# Editing a nanobody against a Mut7-C RNase domain protein

The target is a Mut7-C RNase domain-containing protein from a Deltaproteobacteria bacterium.

Target sequence: MARRFIVDSMLGKLAKWLRILGFDARCNRIFSIVQIAEWGREGFIVVTRNRRWGSQWPLVQLTPNDPMEQLRELVRFCGIGREEAAPLERCIQCNGELRQIPKEEARGAVPDFIYQTHALFHQCPGCGKIYWLGSHPGRIKERIRRELGWTF

Starting nanobody, numbered sequentially like the target: QVQLQESGGGLVQAGGSLRLSCAVSGSISGIYRMGWYRQAPGKQREFVASIRSDGKTFYRDSVKGRFTISRDNAKNTVYLQMNSLKPEDTAVYYCNAEPEGGSLFDDGDDYWGQGTQVTVSS

Here is the predicted structure of the unmutated complex.
């Protein structure tokens, strides 16, 4: 398991990107430096665009407005490598750990064309959402390749 | 096009009950998951409950045993029965429907209602 993040609640799209890449990414409001220090002791990297709190570790202050540029800056600052990413391990909606399920358990719960064309399914035990890779024409994978240099 | 219409919100005292309804209109087949999310002032939207097309249900831990999600396929309507309501359940509740084709990203793939206010007074 790789890095863990507390993402300022204003950066919800960044948190979703981190979850797509398999990271534990929790959204919270940041109220104090004491709170930041406590999260640091728990092993979290705290991420914000707010300049109020300074920039001392474990706080990473990001500049960009665009979520993908935020992700690139965070990955570079923290020195996160491709080998730490694990797509299909985190629920985008609730941040829960996904479980691989037998393909048969996805029957009737995903579109028939997805069931027929995919072998591997994961499910969030908390919210029931089922995930698979490759449902889009590859735009998202290409954006990650372009911005981070990572291939999946 | 699919539209979601929530109803049943309101003001209720702690310990009370409300039943939310979400009617789905439009010509969409293959909705594979429907659910409820809520958002309190100043907080992130959070998952409450969902029901899959095969009838399996899922709940946020803090509402298990108090809330029940159900679906009437003939009416294309999803219900959330909320019992033993607490002040922390106060929020705008949003209905969500997941059509065919969703996967890693949810941007623009899901349908959302406009929300219904639930206020639980102590």
């Amino acid at each position: 398991m790789a890095r863990r993040f507390i993402v300022d609640s204003m950066l919800g799209k960044l948190a979703k990107w981190l979850r797509i890449l398999g990271f534990d990414a929790r959204c919270n409001r940041i109220f104090s430096i004491v709170q930041i220090a406590e999260w640091g002791r728990e092993g979290f990297i705290v991420v914000t665009r707010n300049r109020r709190w300074g920039s001392q570790w474990p706080l990473v202050q990001l500049t960009p407005n665009d979520p993908m540029e935020q992700l690139r800056e965070l990955v570079r600052f923290c020195g996160i490598g491709r080998e730490e990413a694990a797509p299909l391990e985190r629920c985008i909606q609730c941040n829960g750990e996904l479980r691989q399920i037998p393909k048969e358990e996805a029957r009737g719960a995903v579109p028939d064309f997805i069931y027929q064309t995919h072998a591997l399914f994961h499910q969030c035990p908390g919210c029931g959402k089922i995930y698979w890779l490759g449902s889009h024409p590859g735009r998202i994978k290409e954006r990650i390749r372009r911005e981070l240099g990572w291939t999946f | 096009q699919v539209q979601l219409q929530e109803s049943g919100g309101g003001l209720v005292q702690a310990g009370g009950s409300l039943r939310l309804s979400c009617a789905v209109s439009g010509s969409i087949s293959g909705i594979y998951r429907m659910g409820w999310y809520r958002q309190a002032p100043g907080k992130q939207r959070e998952f409450v409950a969902s029901i899959r097309s095969d009838g399996k249900t899922f709940y946020r831990d803090s509402v298990k045993g108090r809330f029940t999600i159900s679906r009437d396929n003939a009416k294309n309507t999803v219900y959330l029965q909320m019992n033993s309501l607490k002040p922390e359940d106060t929020a705008v509740y949003y209905c969500n429907a997941e059509p065919e084709g969703g996967s890693l990203f949810d941007d623009g793939d899901d349908y959302w209602g406009q929300g219904t206010q639930v206020t639980v007074s102590s």

All structures and binding effects here are predictions from modelled interfaces, not measurements.

## 1. Y59W and S103K

Problem: The binder's Tyr59 grazes target Gly126, and Ser103 in CDR3 rests on target Trp132. What do larger side chains do?

Solution: The mutant scores far below the starting design, with no reliable pose. Crowding beside Trp132 is plausible, but neither edit is tested alone.

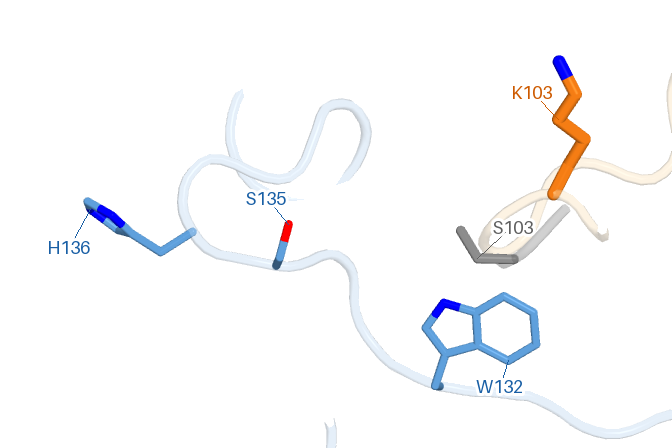
S103K near target Trp132, Ser135 and His136, with the old side chain gray, the new one orange and the target blue. The close-ups each come from a single predicted structure, whose polar contacts are dashed; the text follows the consensus of the predictions, so the two can differ.

## 2. F58T, E100Q, G101A and L104W

Problem: Phe58 in CDR2 covers target residues Gly126 to Gly128. In CDR3, Glu100 touches target Pro111, Gly101 has no steady partner, and Leu104 meets target Ile20, Ile92 and Leu133. How does this combination fare?

Solution: It is predicted to bind far worse, and its placement is uncertain. Losing Phe58's ring or overfilling Leu104's hydrophobic site could be responsible.

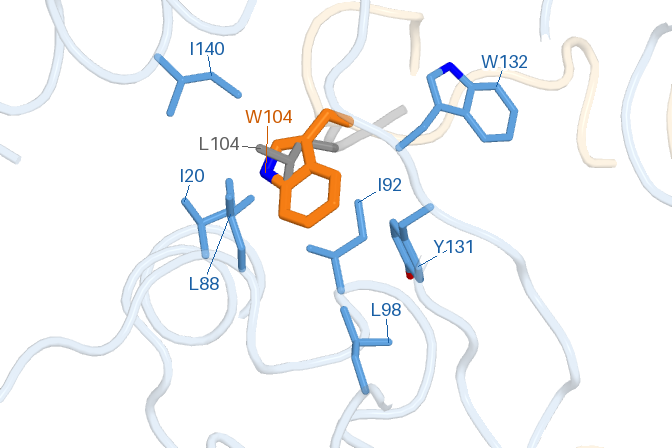
L104W amid target Ile20, Leu88, Ile92 and Tyr131.

## 3. R33T, S50W, R52K and Y59F

Problem: Arg33 in CDR1 lies against target Lys129, and Ser50 hydrogen-bonds to the target's Cys127 backbone. Arg52 and Tyr59 only brush the target. What follows from changing all four?

Solution: Predicted binding is essentially unchanged. The pose shifts: Trp50 keeps the Cys127 bond and Lys52 bonds to the target's Ala109 backbone, while Thr33 and Phe59 have no steady contacts. Gains and losses seem to cancel, and the starting design stays.

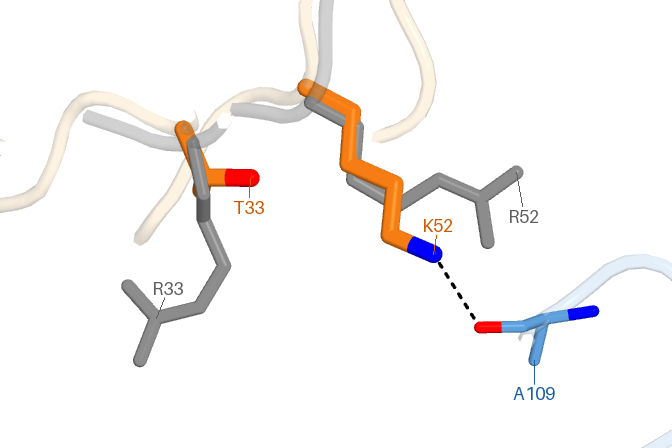
R52K and R33T with target Ala109, the old binder overlaid on the new pose.

## 4. S103R and L104A

Problem: Ser103 touches target Trp132, and Leu104 sits among the target's aliphatic side chains. What if the first grows and the second shrinks?

Solution: The mutant scores below the starting design and finds no dependable pose. Alanine probably buries too little surface, and arginine may fit poorly.

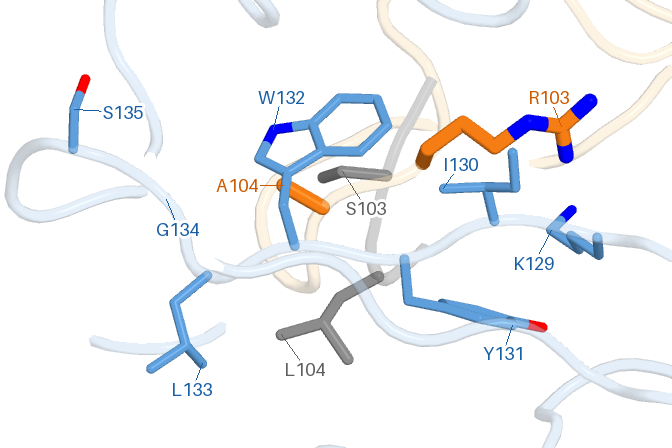
L104A and S103R along target Lys129 to Ser135.

## 5. G102S and L104I

Problem: Gly102 skims target Trp132, while Leu104 contacts target Ile20, Ile92 and Leu133. What do a hydroxyl and a shifted branch do?

Solution: They are predicted to boost binding greatly, making this the best design so far. Ser102 hydrogen-bonds to target Lys129 and pairs backbones with Ile130 and Trp132. Ile104 also bonds to Trp132's backbone and nestles against target Leu88, Ile92, Tyr131 and Leu133. CDR3 appears to align with the target's strand, a shape that β-branched isoleucine suits.

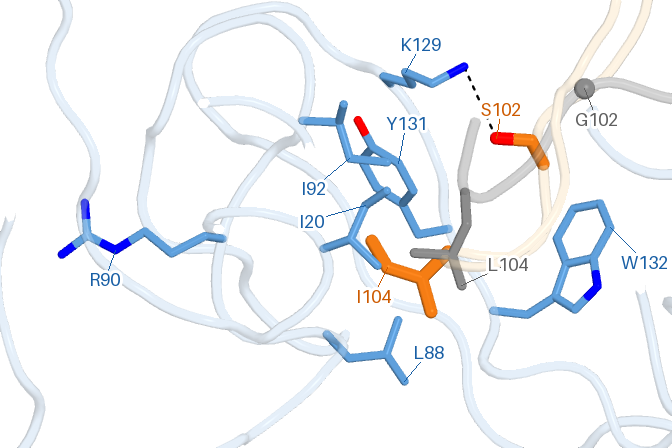
L104I and G102S with target Leu88, Ile92, Lys129, Tyr131 and Trp132.

## 6. S102G and F105W

Problem: Ser102 bonds to the target's strand, and Phe105 fills a pocket including target Ile20, Pro87, Leu133, Ile140, Ile144 and Phe152. How do glycine and tryptophan compare?

Solution: This mutant is predicted to bind more weakly. Gly102 keeps only the Trp132 bond, Trp105 loses target Ile140, and Ile104 leaves Leu133. The larger ring may disturb the loop's seating.

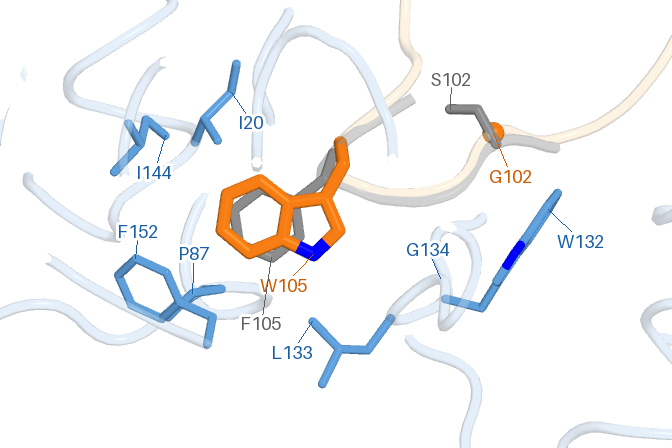
F105W and S102G with target Ile20, Pro87, Trp132 and Ile144.

## 7. R33S and F105Y

Problem: Arg33 now bonds to the target's Cys127 backbone and touches Lys129, while Phe105 occupies its pocket. What do two hydroxyl-bearing replacements bring?

Solution: Predicted binding is sharply diminished, and no convincing pose emerges. Burying tyrosine's hydroxyl may be costly, though Arg33 is lost too.

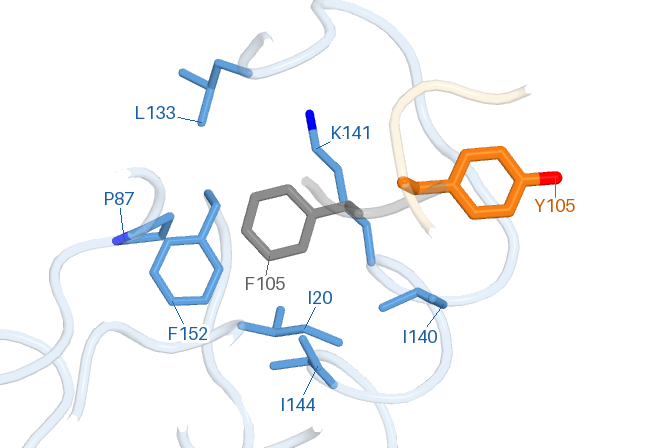
F105Y, overlaid on the earlier pose, with target Ile20, Leu133, Ile140 and Phe152.

## 8. E98D, E100G, S103G and D106E

Problem: In CDR3, Glu98 forms a salt bridge with target Lys129, and Glu100 touches target Pro111. Ser103 contacts target Trp132 and Leu133, and Asp106 grazes Ile140. How does this reworked loop score?

Solution: It scores above the best design so far and replaces it. Asp98 keeps the bridge, Glu106 hydrogen-bonds to target Trp132, and Ile104 gains a backbone bond to Gly134. The glycines make little contact but may let the loop settle; the edits share the credit.

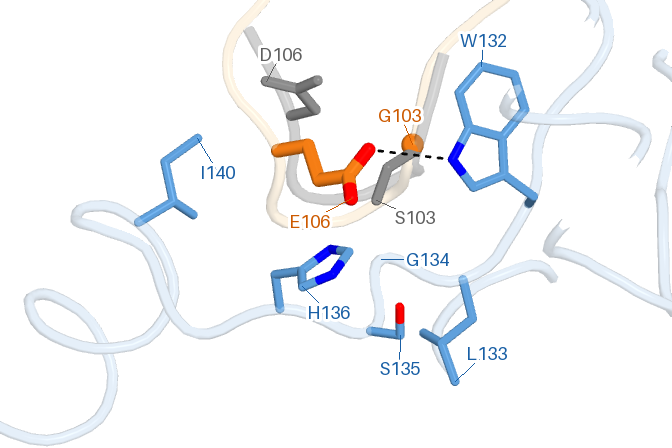
D106E and S103G near target Trp132, Gly134 and Ile140.

## 9. S50V, R52H, F58Q and F105I

Problem: Ser50 and Arg52 bond to the backbones of target Cys127 and Glu105, respectively. Phe58 covers the target's Cys127 loop, and Phe105 fills the pocket. What happens when all four change?

Solution: The mutant is predicted to bind much more weakly, without a trustworthy pose. Removing two well-packed rings is a likely cause.

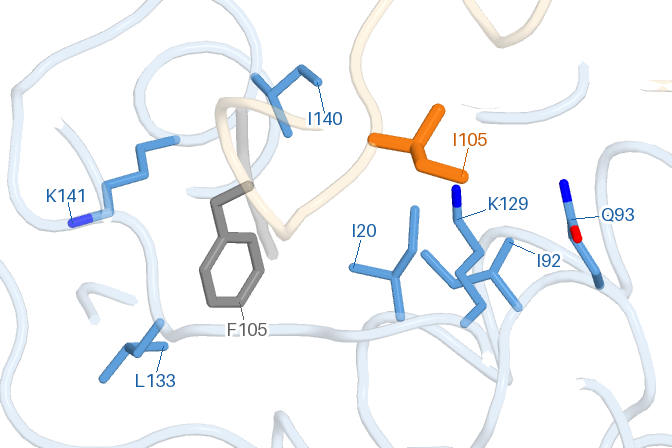
F105I, overlaid on the earlier pose, near target Ile20, Leu133 and Ile140.

## 10. S102G and G103S

Problem: Ser102 bonds to target Lys129, Ile130 and Trp132, while Gly103 brushes Trp132 and Gly134. Does their order matter?

Solution: The swap scores about level with the best design so far and is not kept. Gly102 retains only the Trp132 bond, but Ser103 leans on Trp132 and bonds to Gly134's backbone, perhaps compensating.

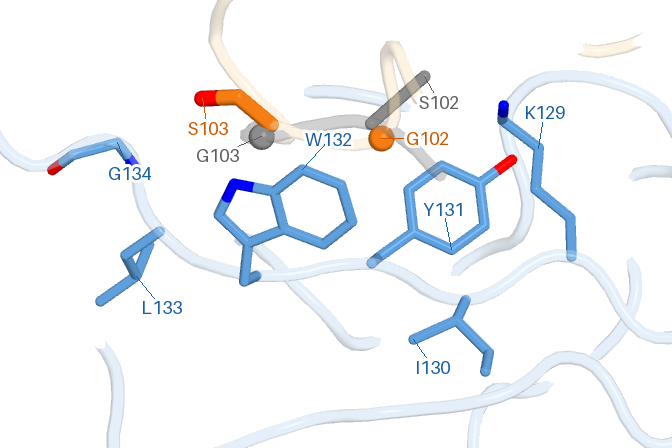
S102G and G103S along target Lys129 to Gly134.

## 11. G100N and G108S

Problem: The binder's Gly100 skims target Ala109 to Pro111 and Trp132, and its Gly108 has no steady partner. What do polar side chains do here?

Solution: Predicted binding hardly moves, so neither edit is retained. Asn100 meets target Val110 and Pro111 as the binder's Tyr32 loses them, apparently an even trade. Ser108 stays unengaged.

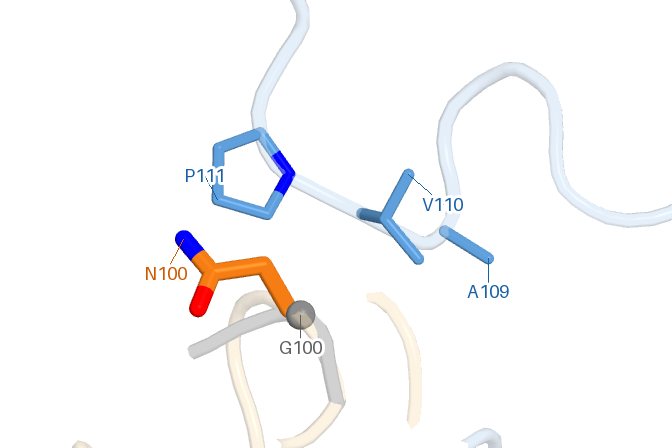
G100N beside target Ala109, Val110 and Pro111.

## 12. G100D and F105I

Problem: Gly100 lightly touches the target's Pro111 loop, while Phe105 is surrounded by pocket residues. How do an acid and an aliphatic side chain fare?

Solution: The mutant is predicted to bind far worse. Asp100 makes only faint contact, and Ile105 merely brushes target Ile92 and Ile140. Hydrophobicity alone seems insufficient without the ring's reach.

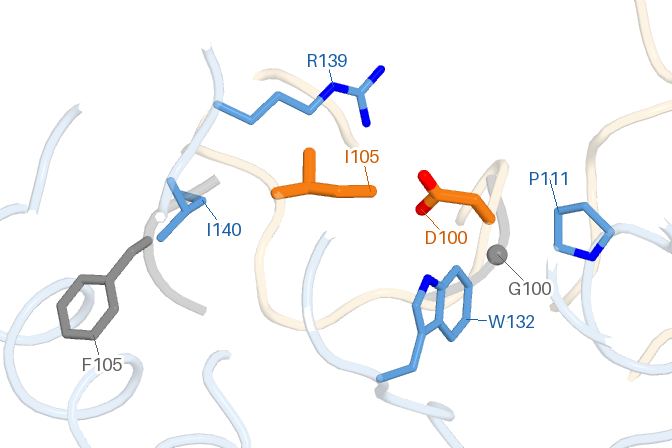
F105I and G100D with target Pro111, Trp132 and Ile140, the old binder overlaid on the new pose.

## 13. F58G and D110N

Problem: Phe58 lies over target Gly126 to Gly128. Asp110 in CDR3 hydrogen-bonds to target Gln93 and forms a salt bridge with Lys129. What do glycine and an amide change?

Solution: They are predicted to diminish binding greatly. Gly58 has no steady contact, and Asn110 only grazes its former partners. Lost packing and lost charge pairing may both contribute.

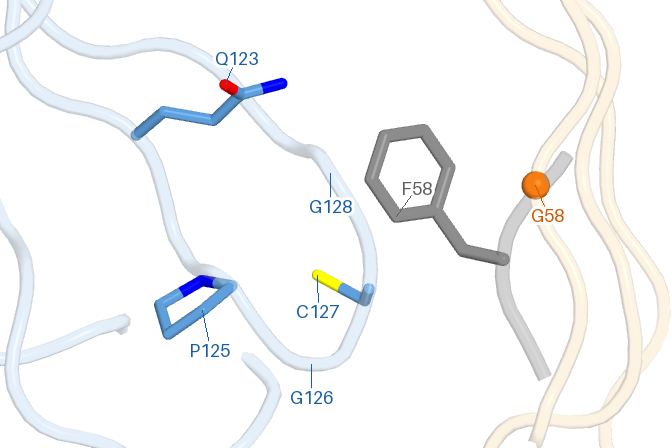
F58G beside target Gly126, Cys127 and Gly128.

## 14. Y32L and D109K

Problem: Tyr32 in CDR1 rests on target Gly108 to Pro111, and the binder's Asp109 has no steady partner. What do leucine and a charge reversal do?

Solution: This mutant is predicted to bind more tightly and becomes the best design so far. Leu32 touches just target Ala109 and Val110, Lys109 remains unengaged, and Ser102 loses its bond to target Lys129. The contacts do not explain the gain.

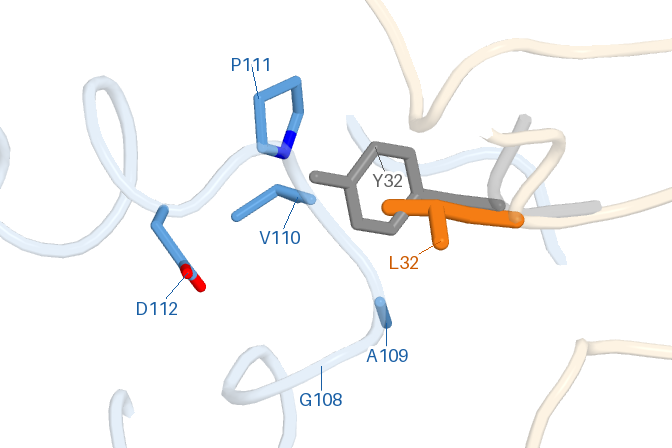
Y32L against target Gly108 to Asp112.

## 15. S50N, R52L, G100V and D110S

Problem: Ser50 and Arg52 bond to the target's backbone, Gly100 skims its Pro111 loop, and Asp110 engages target Gln93 and Lys129. How does this set compare?

Solution: It scores below the best design so far. Asn50 keeps the Cys127 bond and Val100 pairs backbones with target Ile130, but Leu52 loses Glu105 and Ser110 loses both partners. Those polar losses probably outweigh the additions.

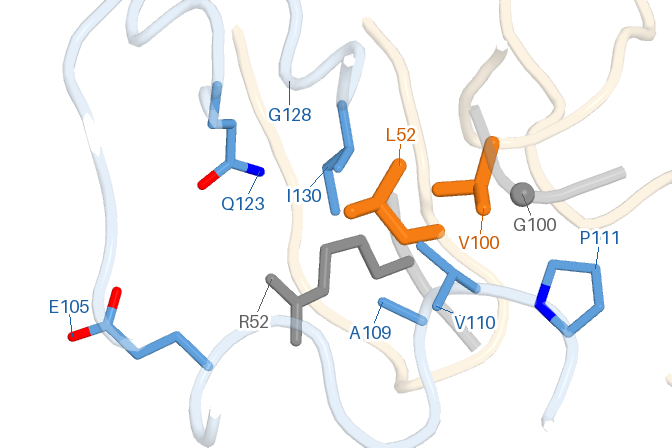
G100V and R52L with target Glu105, Ala109, Gln123 and Ile130.

## What the predictions favor

The overall best is mutant 14, predicted to bind far better than the start. It carries Y32L, E98D, E100G, G102S, S103G, L104I, D106E and D109K.

Final sequence: QVQLQESGGGLVQAGGSLRLSCAVSGSISGILRMGWYRQAPGKQREFVASIRSDGKTFYRDSVKGRFTISRDNAKNTVYLQMNSLKPEDTAVYYCNADPGGSGIFEDGKDYWGQGTQVTVSS

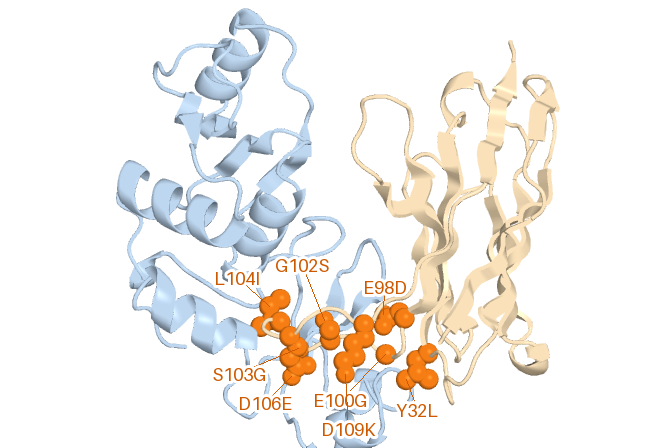
The final complex, with the target pale blue, the binder pale orange and changed side chains as orange spheres.

The predictions favor a CDR3 that pairs backbones with target Ile130 and Trp132, using small residues at 102 and 103. Ile104 suits the hydrophobic patch around target Leu88, Ile92 and Tyr131, and Phe105 suits the pocket around Ile20, Ile140 and Phe152. Acids at 98 and 110 complement target Lys129. The target's Cys127 loop favors aromatic packing from Phe58 and hydrogen bonds from residues such as Arg33 and Ser50, while Leu32 suffices against target Ala109 and Val110.

Because edits always come in groups, individual effects remain inferences. Still, the predictions argue against long basic side chains at 103, alanine or tryptophan at 104, replacing Phe105, removing the ring at 58, and neutralizing Asp110.